# Editing a minibinder against Halobacteroidaceae bacterioferritin

The target was a bacterioferritin from Halobacteroidaceae, possibly a single domain of the full protein. Its site was a mostly helical surface bordered by loop residues, with leucines and a tryptophan lying among polar side chains and several lysines.

Target sequence: MQKKEIIKKLNWFYTLEHNQVDLYTTQSKNTDNLYIKKTFARISLIEQKHVNIVADKIKELGGTPTLLGNVIGSLSGRITGKLTGKTDMINLLKLNIKLEEKAMQDYKKFISSVENNEDLSELLWSNLIDEDLHKAWFYSKIDELESF

Starting binder, 93 residues: DDNEIIEILELIAKFIKNNDKVLKVLLSYLDALEKNDDEDEIQEALNDLVEALLDGGFNSLAGIALMIYYFILEDFDEETIEAIRKFKKKYKK

Structure prediction before any mutation:
């Protein structure tokens, strides 16, 4: 994969990770259950690390971190509603799982195309595994909520 | 890939199914995606959906709608368009 193509793909992930930060920050602010609220906030901080790591790699390669198709700057400034009820939380966690699975699939595709670039591959693997751990927590929380 | 998008859309529909205004805006956005004529028109329709979700108090769904858009940009194909058509048929009024 050529350097220009790598930068274009990294800007895609830069955009994805930015949206994940905003998503999980918004979910944290809209959640009253303290443990779930703090977990969403923690996941958002981890996604912010992904943003920073991807941005730094883009700069190292001579590119400029650029948000692609930036339709919404920040959802966190527009918080008006709260998640209430167990069924709404279960459905939200299911949505989060689907989003994490898609992100992981896209990371796997990118990793397979840059296997000879060890530093980039290690960065992408680290981000992928974090998404998998987030997904595992969402599954575990759904199981807990459905049990009681 | 198009199965993942439809599963996400089905879950969103469960949240908003009793809000006819938001559902109508969602279906209009899917119309713009199906046409696939102009990226600016698709982004404007997405902005309308996000605003409708925020006005309806569906803040977390607005973020998910944005993420669906970026996933579609990565993998837009005829199978995705057909999945969108099937979804619209199910929820049309």
């Amino acid at each position: 994969m050529q350097k220009k193509e790598i930068i274009k793909k990294l800007n895609w992930f830069y955009t994805l990770e930015h949206n994940q930060v905003d998503l999980y920050t918004t979910q944290s602010k809209n959640t009253d259950n303290l443990y779930i609220k703090k977990t969403f906030a923690r996941i958002s901080l981890i996604e912010q690390k992904h943003v920073n790591i991807v941005a730094d790699k883009i700069k190292e390669l001579g590119g400029t971190p650029t948000l692609l198709g930036n339709v919404i700057g920040s959802l966190s400034g527009r918080i008006t509603g709260k998640l209430t009820g167990k069924t709404d939380m279960i459905n939200l966690l299911k949505l989060n799982i689907k989003l994490e699975e898609k992100a992981m699939q896209d990371y796997k595709k990118f990793i397979s195309s840059v296997e000879n670039n060890e530093d980039l591959s290690e960065l992408l693997w680290s981000n992928l595994i974090d998404e998998d751990l987030h997904k595992a927590w969402f599954y575990s929380k759904i199981d807990e909520l459905e049990s009681f | 890939d198009d199965n993942e998008i439809i599963e996400i859309l089905e879950l969103i529909a469960k949240f908003i199914k009793n809000n006819d205004k938001v559902l109508k805006v969602l279906l209009s956005y899917l119309d713009a995606l199906e046409k696939n004529d102009d990226e600016d028109e698709i982004q404007e329709a997405l902005n309308d959906l996000v605003e409708a979700l925020l006005d309806g108090g569906f803040n977390s769904l607005a973020g998910i709608a944005l993420m669906i858009y970026y996933f579609i940009l990565e993998d837009f194909d005829e199978e995705t368009i057909e999945a969108i058509r099937k979804f619209k048929k199910k929820y049309k009024k």

No experimental data stood behind the structures or binding outcomes below; all were predictions. Each mutant was made from the best design so far and compared with it, and all edits were in the binder.

## Met67Glu

Met67Glu was flagged as a possible loss of predicted affinity and was dropped. Met67, on binder helix 4, had rested against the target's Gln20, Leu23 and Leu99, whereas the glutamate mutant could not be placed reliably on the target. Burying a carboxylate beside leucines, which cannot replace the water it sheds, was the likely cost.

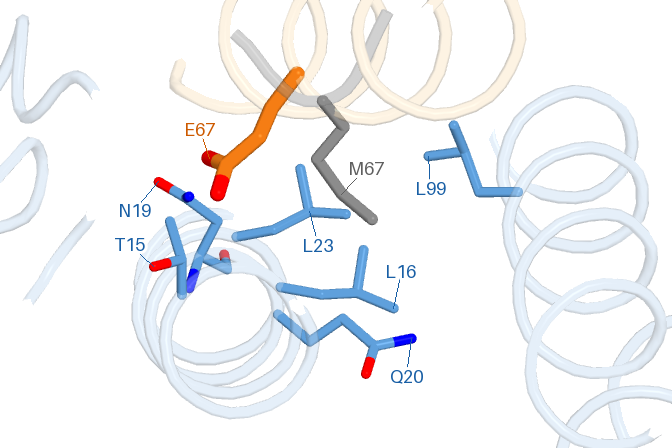
Met67Glu laid onto the earlier design's pose, with the old side chain gray, the new one orange, and target residues including Gln20, Leu23 and Leu99 blue. Throughout, dashed lines are the polar contacts of just the one model drawn; only those that persist from model to model count as bonds in the text.

## Phe71Arg

Against the best design so far, Phe71Arg was predicted to be weaker, so phenylalanine stayed. One turn along helix 4 from Met67, its ring had contacted the target's Trp12, Leu16, Leu99 and Lys102. Arginine gave no trustworthy complex, perhaps because it brought a positive charge into a largely nonpolar patch already edged by lysine.

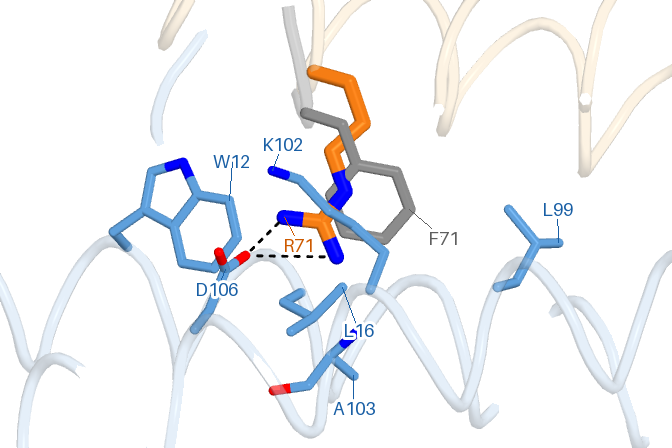
Phe71Arg among target residues Trp12, Leu16, Leu99 and Lys102.

## Leu46Asn + Glu74Ile

Under Leu46Asn + Glu74Ile, computed affinity went down, and neither edit was kept. Leu46 on helix 3 had only grazed the target's Val71, while Glu74 on helix 4 had formed a salt bridge with target Lys9 and leaned on target Trp12. The mutant's binding mode was uncertain. Losing the charge pair may have mattered, but so may placing asparagine, a poor helix former, in helix 3.

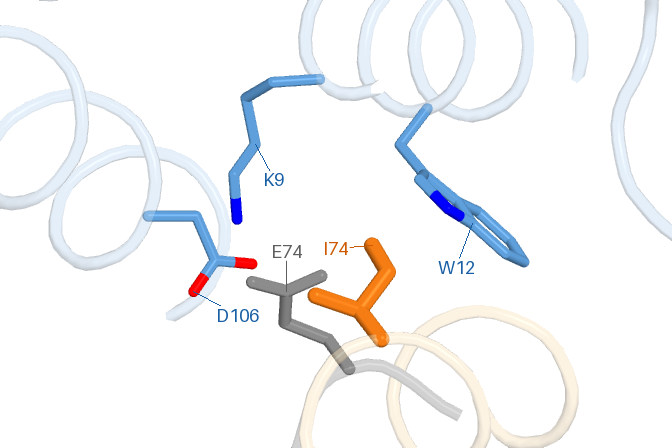
Glu74Ile beside target residues Lys9, Trp12 and Asp106.

## Ser60Phe

The modelled effect of Ser60Phe on binding was favorable, and the edit was carried forward. Near the start of helix 4, serine had merely brushed the target's Leu23, Thr26, Gln27, Asn30, Leu83 and Leu92. Phenylalanine packed against Leu83 and Leu92, suggesting that it filled a hydrophobic space too large for serine. The binder's neighboring Asn59 also gained a hydrogen bond to the backbone of target Arg78.

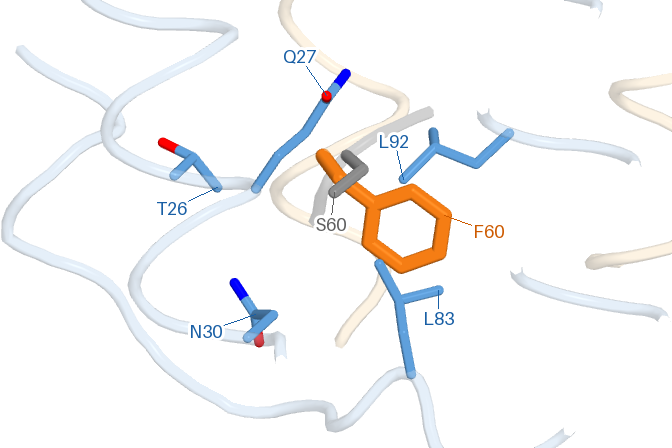
Ser60Phe with target residues Thr26, Gln27, Asn30, Leu83 and Leu92.

## Ile64Lys

The Ile64Lys mutant, modelled with the target, was seemingly a far weaker binder and was discarded. Ile64 on helix 4 had nestled among the target's Leu23, Leu95 and Leu99. With lysine, no dependable arrangement emerged. This cluster of leucines probably needed a hydrocarbon partner and offered nothing to offset a buried charge.

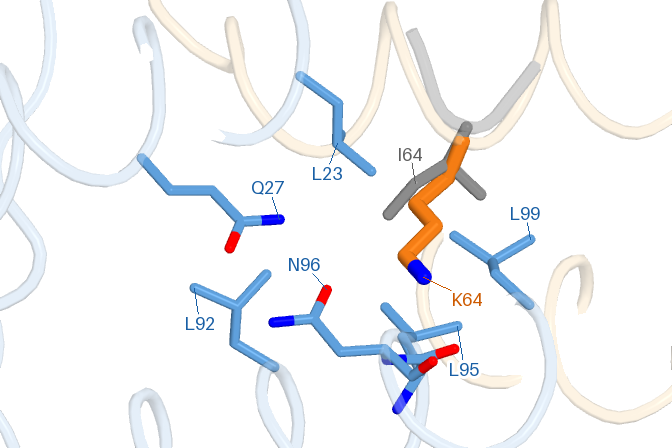
Ile64Lys laid onto the earlier design's pose, near target residues Leu23, Leu95 and Leu99.

## Phe71Asp

With Phe71Asp in place, the binder was predicted to fall far short of the best design so far, which remained the Ser60Phe mutant. There, Phe71 had lain against the target's Leu99 and Lys102; aspartate left the complex poorly defined. Charges of both signs had now fared badly at this position, pointing to a need for nonpolar bulk. Repulsion from the nearby target Asp106 may have added to aspartate's penalty.

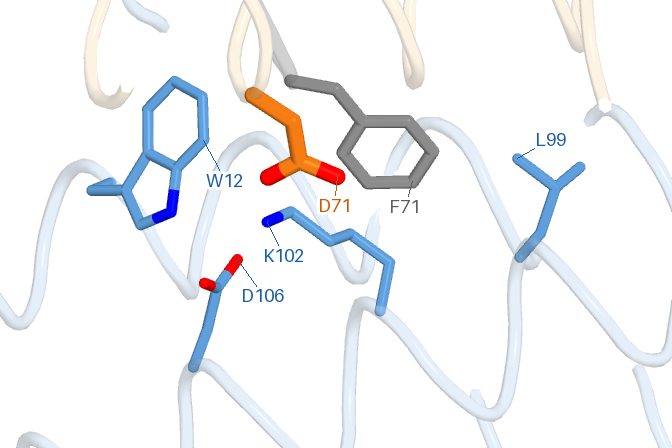
Phe71Asp near target residues Trp12, Leu99, Lys102 and Asp106.

## Glu7Asp + Phe71Trp

The predictions flagged Glu7Asp + Phe71Trp as a possible affinity gain, and both edits were kept. On helix 1, Asp7 preserved glutamate's packing and salt bridge with target Lys98. Trp71 retained the contacts with the target's Leu99 and Lys102, reached Trp12 and Leu16 as well, and hydrogen bonded to Asp106.

Tryptophan offers a broader ring than phenylalanine and an NH donor, which made it the likelier contributor, though neither edit was tested alone. Elsewhere, binder Asn59 traded a hydrogen bond with target Thr80 for one with target Asn30.

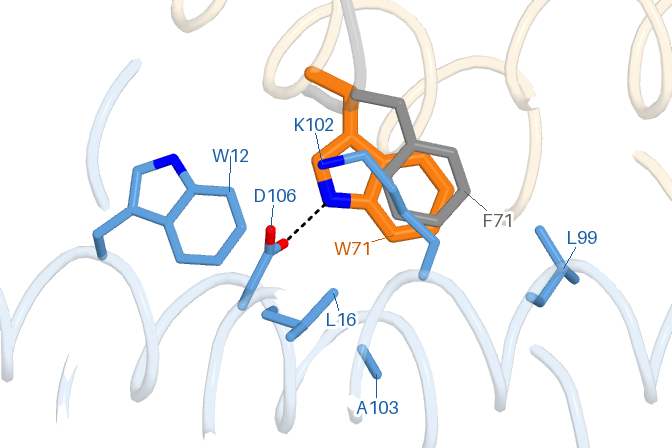
Phe71Trp among target residues Trp12, Leu16, Leu99, Lys102 and Asp106.

## Asp1Gln + Ala62Tyr

Compared with the best design so far, Asp1Gln + Ala62Tyr was computed to be roughly equivalent and was not adopted. Asp1, at the binder's N terminus, had made no lasting target contact, and glutamine only skimmed target Gln105. On helix 4, Tyr62 kept alanine's contact with target Leu75 and added packing and a hydrogen bond with target Asp22. The contacts did not explain why these additions brought no benefit.

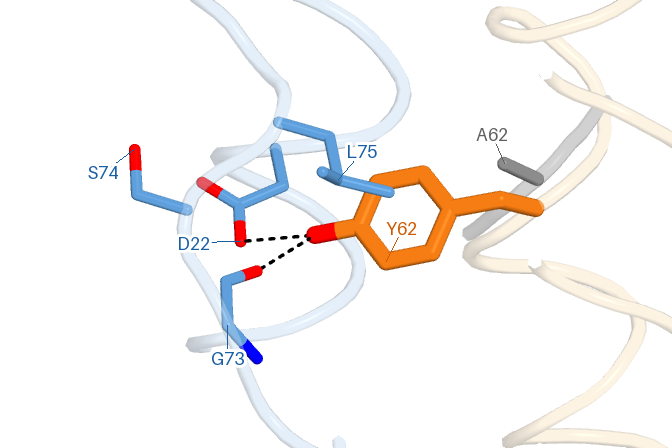
Ala62Tyr beside target residues Asp22, Gly73, Ser74 and Leu75.

## Asp1Asn

Under Asp1Asn, predicted affinity held about steady, and aspartate was retained. Like glutamine, asparagine just reached target Gln105 from a position that had lacked a stable partner. The terminus seemed too peripheral for the removal of its side-chain charge to matter.

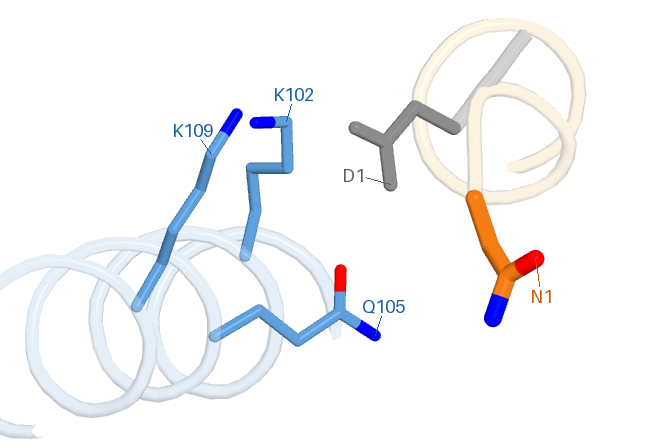
Asp1Asn with target residues Lys102, Gln105 and Lys109.

## Phe60Gln

The computed effect of Phe60Gln on binding was detrimental, so Phe60 stayed. In the best design so far, the ring lay against the target's Gln27 and Leu83. Glutamine touched these plus Asn30 and Leu92, but a polar amide was presumably a poorer match for the leucines despite its additional neighbors.

The binder's Asn59 also switched its hydrogen bond from target Asn30 back to Thr80. Binder Ile12 lost contact with target Leu95, and binder Leu66 with target Asn19.

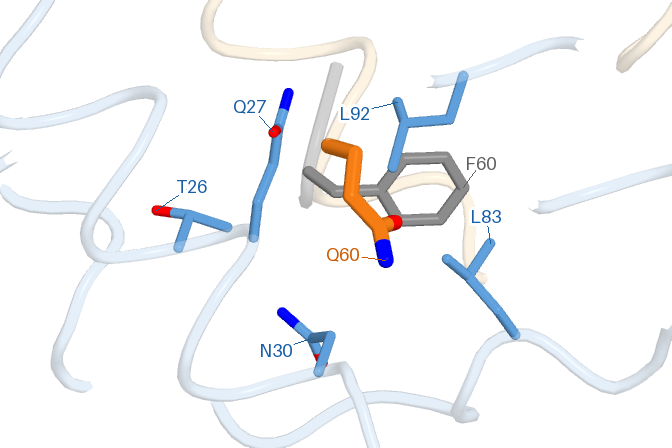
Phe60Gln among target residues Gln27, Asn30, Leu83 and Leu92.

## Phe60Lys

Modelled in complex with the target, the Phe60Lys mutant appeared to be a much weaker binder and was rejected. The ring's packing on target Gln27 and Leu83 gave way to an unreliable placement of the binder. Lysine fared worse than glutamine had, consistent with a partly hydrophobic patch that tolerated charge even less than a neutral polar group.

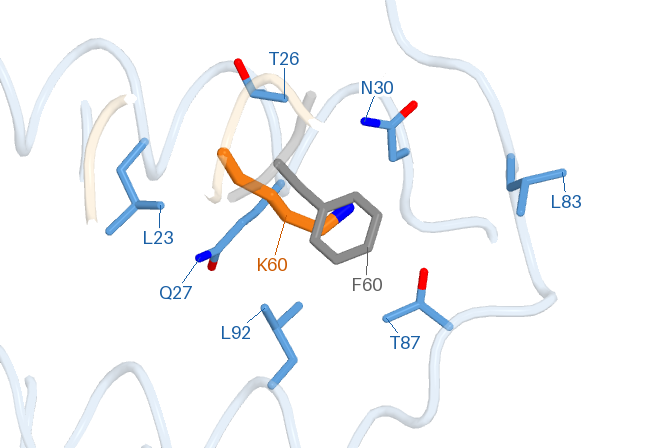
Phe60Lys near target residues Leu23, Gln27, Leu83 and Leu92.

## Gln43Glu + Phe60Pro

With Gln43Glu + Phe60Pro in place, the binder was predicted to underperform the best design so far by a wide margin, and both edits were dropped. Gln43 on helix 3 had touched target Asn70 and hydrogen bonded to its backbone, while Phe60 had met target Gln27 and Leu83. The mutant had no convincing docked structure.

Either edit could have been responsible. Glutamate lacks glutamine's side-chain hydrogen bond donor, and proline both removed the aromatic ring and constrained the backbone.

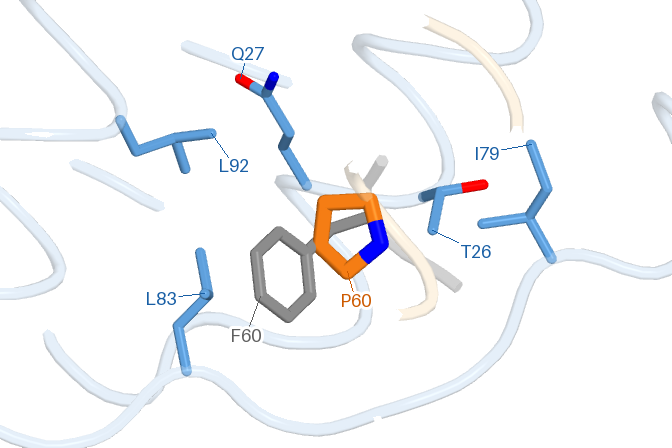
Phe60Pro with target residues Gln27, Ile79, Leu83 and Leu92.

## Leu66Gln

Leu66Gln registered as a possible gain in predicted affinity and was carried forward. Leucine, on helix 4, had rested on target Asn19; glutamine instead hydrogen bonded to the backbone of Ile72 in a target loop. Loops often leave backbone groups free to pair, so an amide plausibly suited this spot better than a hydrocarbon. The gain came even though binder Leu11 lost contact with target Lys98.

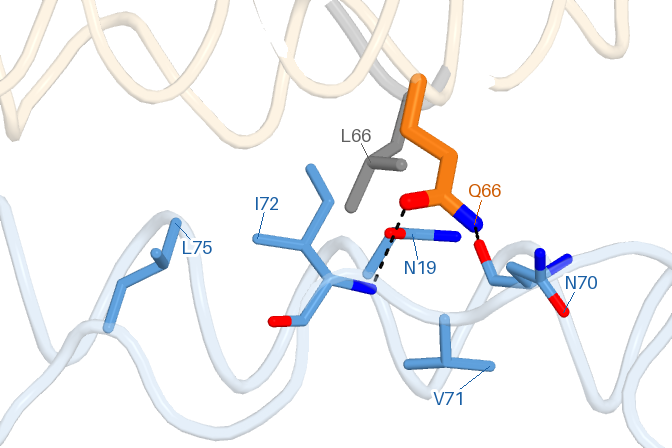
Leu66Gln beside target residues Asn19, Asn70, Val71 and Ile72.

## Asn59Pro + Tyr70Leu

Against the best design so far, Asn59Pro + Tyr70Leu was predicted to be stronger, and both helix 4 edits were kept. Asn59 had contacted the target's Thr26 and hydrogen bonded to Asn30 and the Arg78 backbone, whereas proline made only glancing contacts. Tyr70 had packed against the target's Trp12, Thr15 and Leu68, with a hydrogen bond to the Leu68 backbone. Leucine kept Trp12 and Thr15 and exchanged Leu68 for Leu16.

Elsewhere, binder Leu11 regained target Lys98, and binder Gln43 added contact with target Gly69 and a hydrogen bond to target Asn70. Binder Gln66 lost its bond to target Ile72. Proline may have steadied the start of the helix, or leucine may have fitted the nonpolar surface better, but their effects could not be separated.

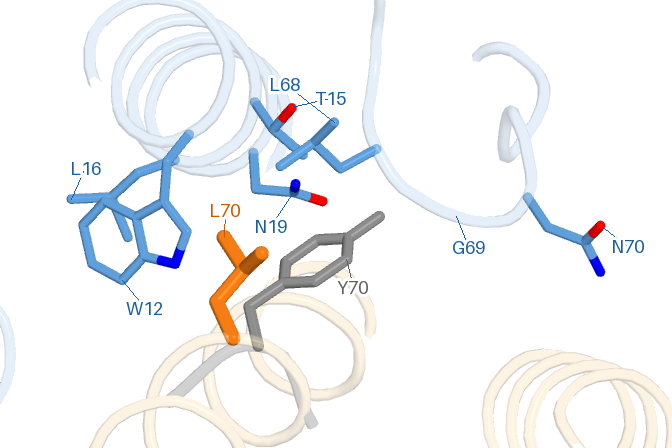
Tyr70Leu among target residues Trp12, Thr15, Leu16 and Leu68.

## Gln66Arg

Under Gln66Arg, expected affinity was essentially unchanged, so glutamine stayed. By this stage Gln66 lay against target Asn19, hydrogen bonding to it and to the backbones of target Leu68 and Asn70. Arginine packed against the target's Asn19 and Val71 without those bonds. Binder Asn47 gained contact with target Ile72, while binder Gln43 lost a hydrogen bond to target Asn70. New packing may have balanced the lost bonds.

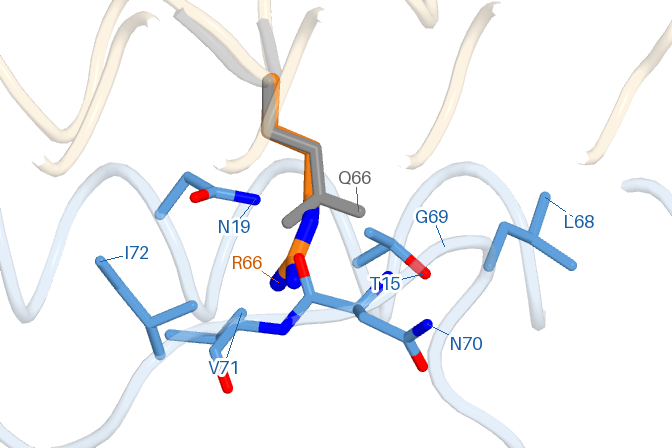
Gln66Arg near target residues Asn19, Leu68, Asn70 and Val71.

## Phe15Ser

The predicted effect of Phe15Ser on binding was strongly detrimental, and the edit was discarded. Phe15 on helix 1 had covered the target's Asp88, Asn91 and Leu92, while serine held no consistent contact.

Other contacts shifted too. The binder's Glu4, Ile12 and Gln43 lost interactions with the target's Gln105, Leu95 and Gly69, respectively. New packing of binder Ile5, Phe60 and Met67 on target Lys102, Leu92 and Leu99, respectively, did not compensate. The ring probably helped anchor helix 1.

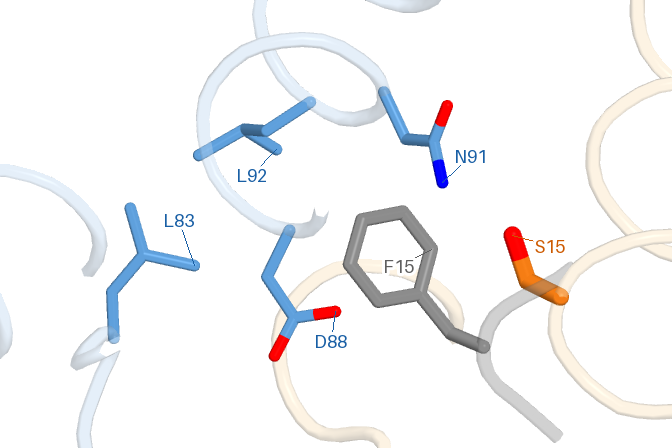
Phe15Ser with target residues Asp88, Asn91 and Leu92.

## The final design

The best design overall carried Glu7Asp + Asn59Pro + Ser60Phe + Leu66Gln + Tyr70Leu + Phe71Trp. It was predicted to bind far better than the starting binder, and its interface was modelled with confidence.

Final sequence: DDNEIIDILELIAKFIKNNDKVLKVLLSYLDALEKNDDEDEIQEALNDLVEALLDGGFPFLAGIAQMIYLWILEDFDEETIEAIRKFKKKYKK

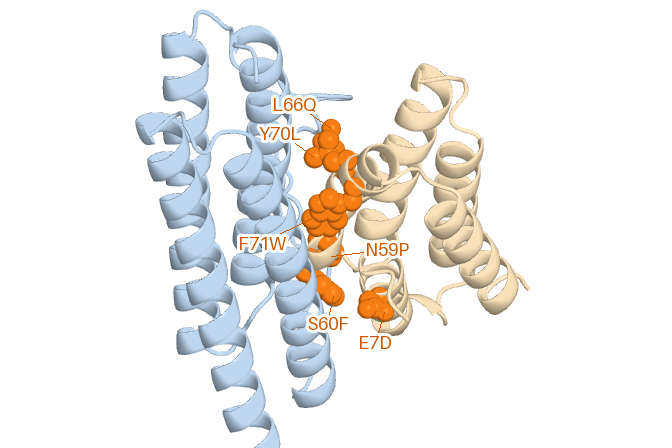
The whole final complex, with the target pale blue, the binder pale orange, and side chains that differ from the start as orange spheres.

## What this target wanted from a binder

The predictions favored a hydrophobic face on binder helix 4, made of Phe60, Ile64, Met67, Leu70 and Trp71, laid across the target's Trp12 and its leucines at 16, 23, 83, 95 and 99. Aromatic rings did best at both ends, with Trp71 also hydrogen bonding to target Asp106. On binder helix 1, the bulk of Phe15 appeared important, alongside Ile8, Leu11 and Ile12.

Around this core, the favored design used polar side chains. The binder's Gln43 and Gln66 hydrogen bonded to the target around Asn70, although arginine served about as well at 66. Acidic binder residues paired with basic target ones: Asp7 with Lys98, Glu51 and Asp55 with Arg78, Glu74 with Lys9, and Asp75 with Lys102.

The predictions argued against charge at binder positions 60, 64, 67 and 71, and against trading the rings at 15 or 60 for polar side chains. Extra contacts or hydrogen bonds alone did not ensure better predicted binding; matching each side chain to the polarity of its surroundings seemed the better guide.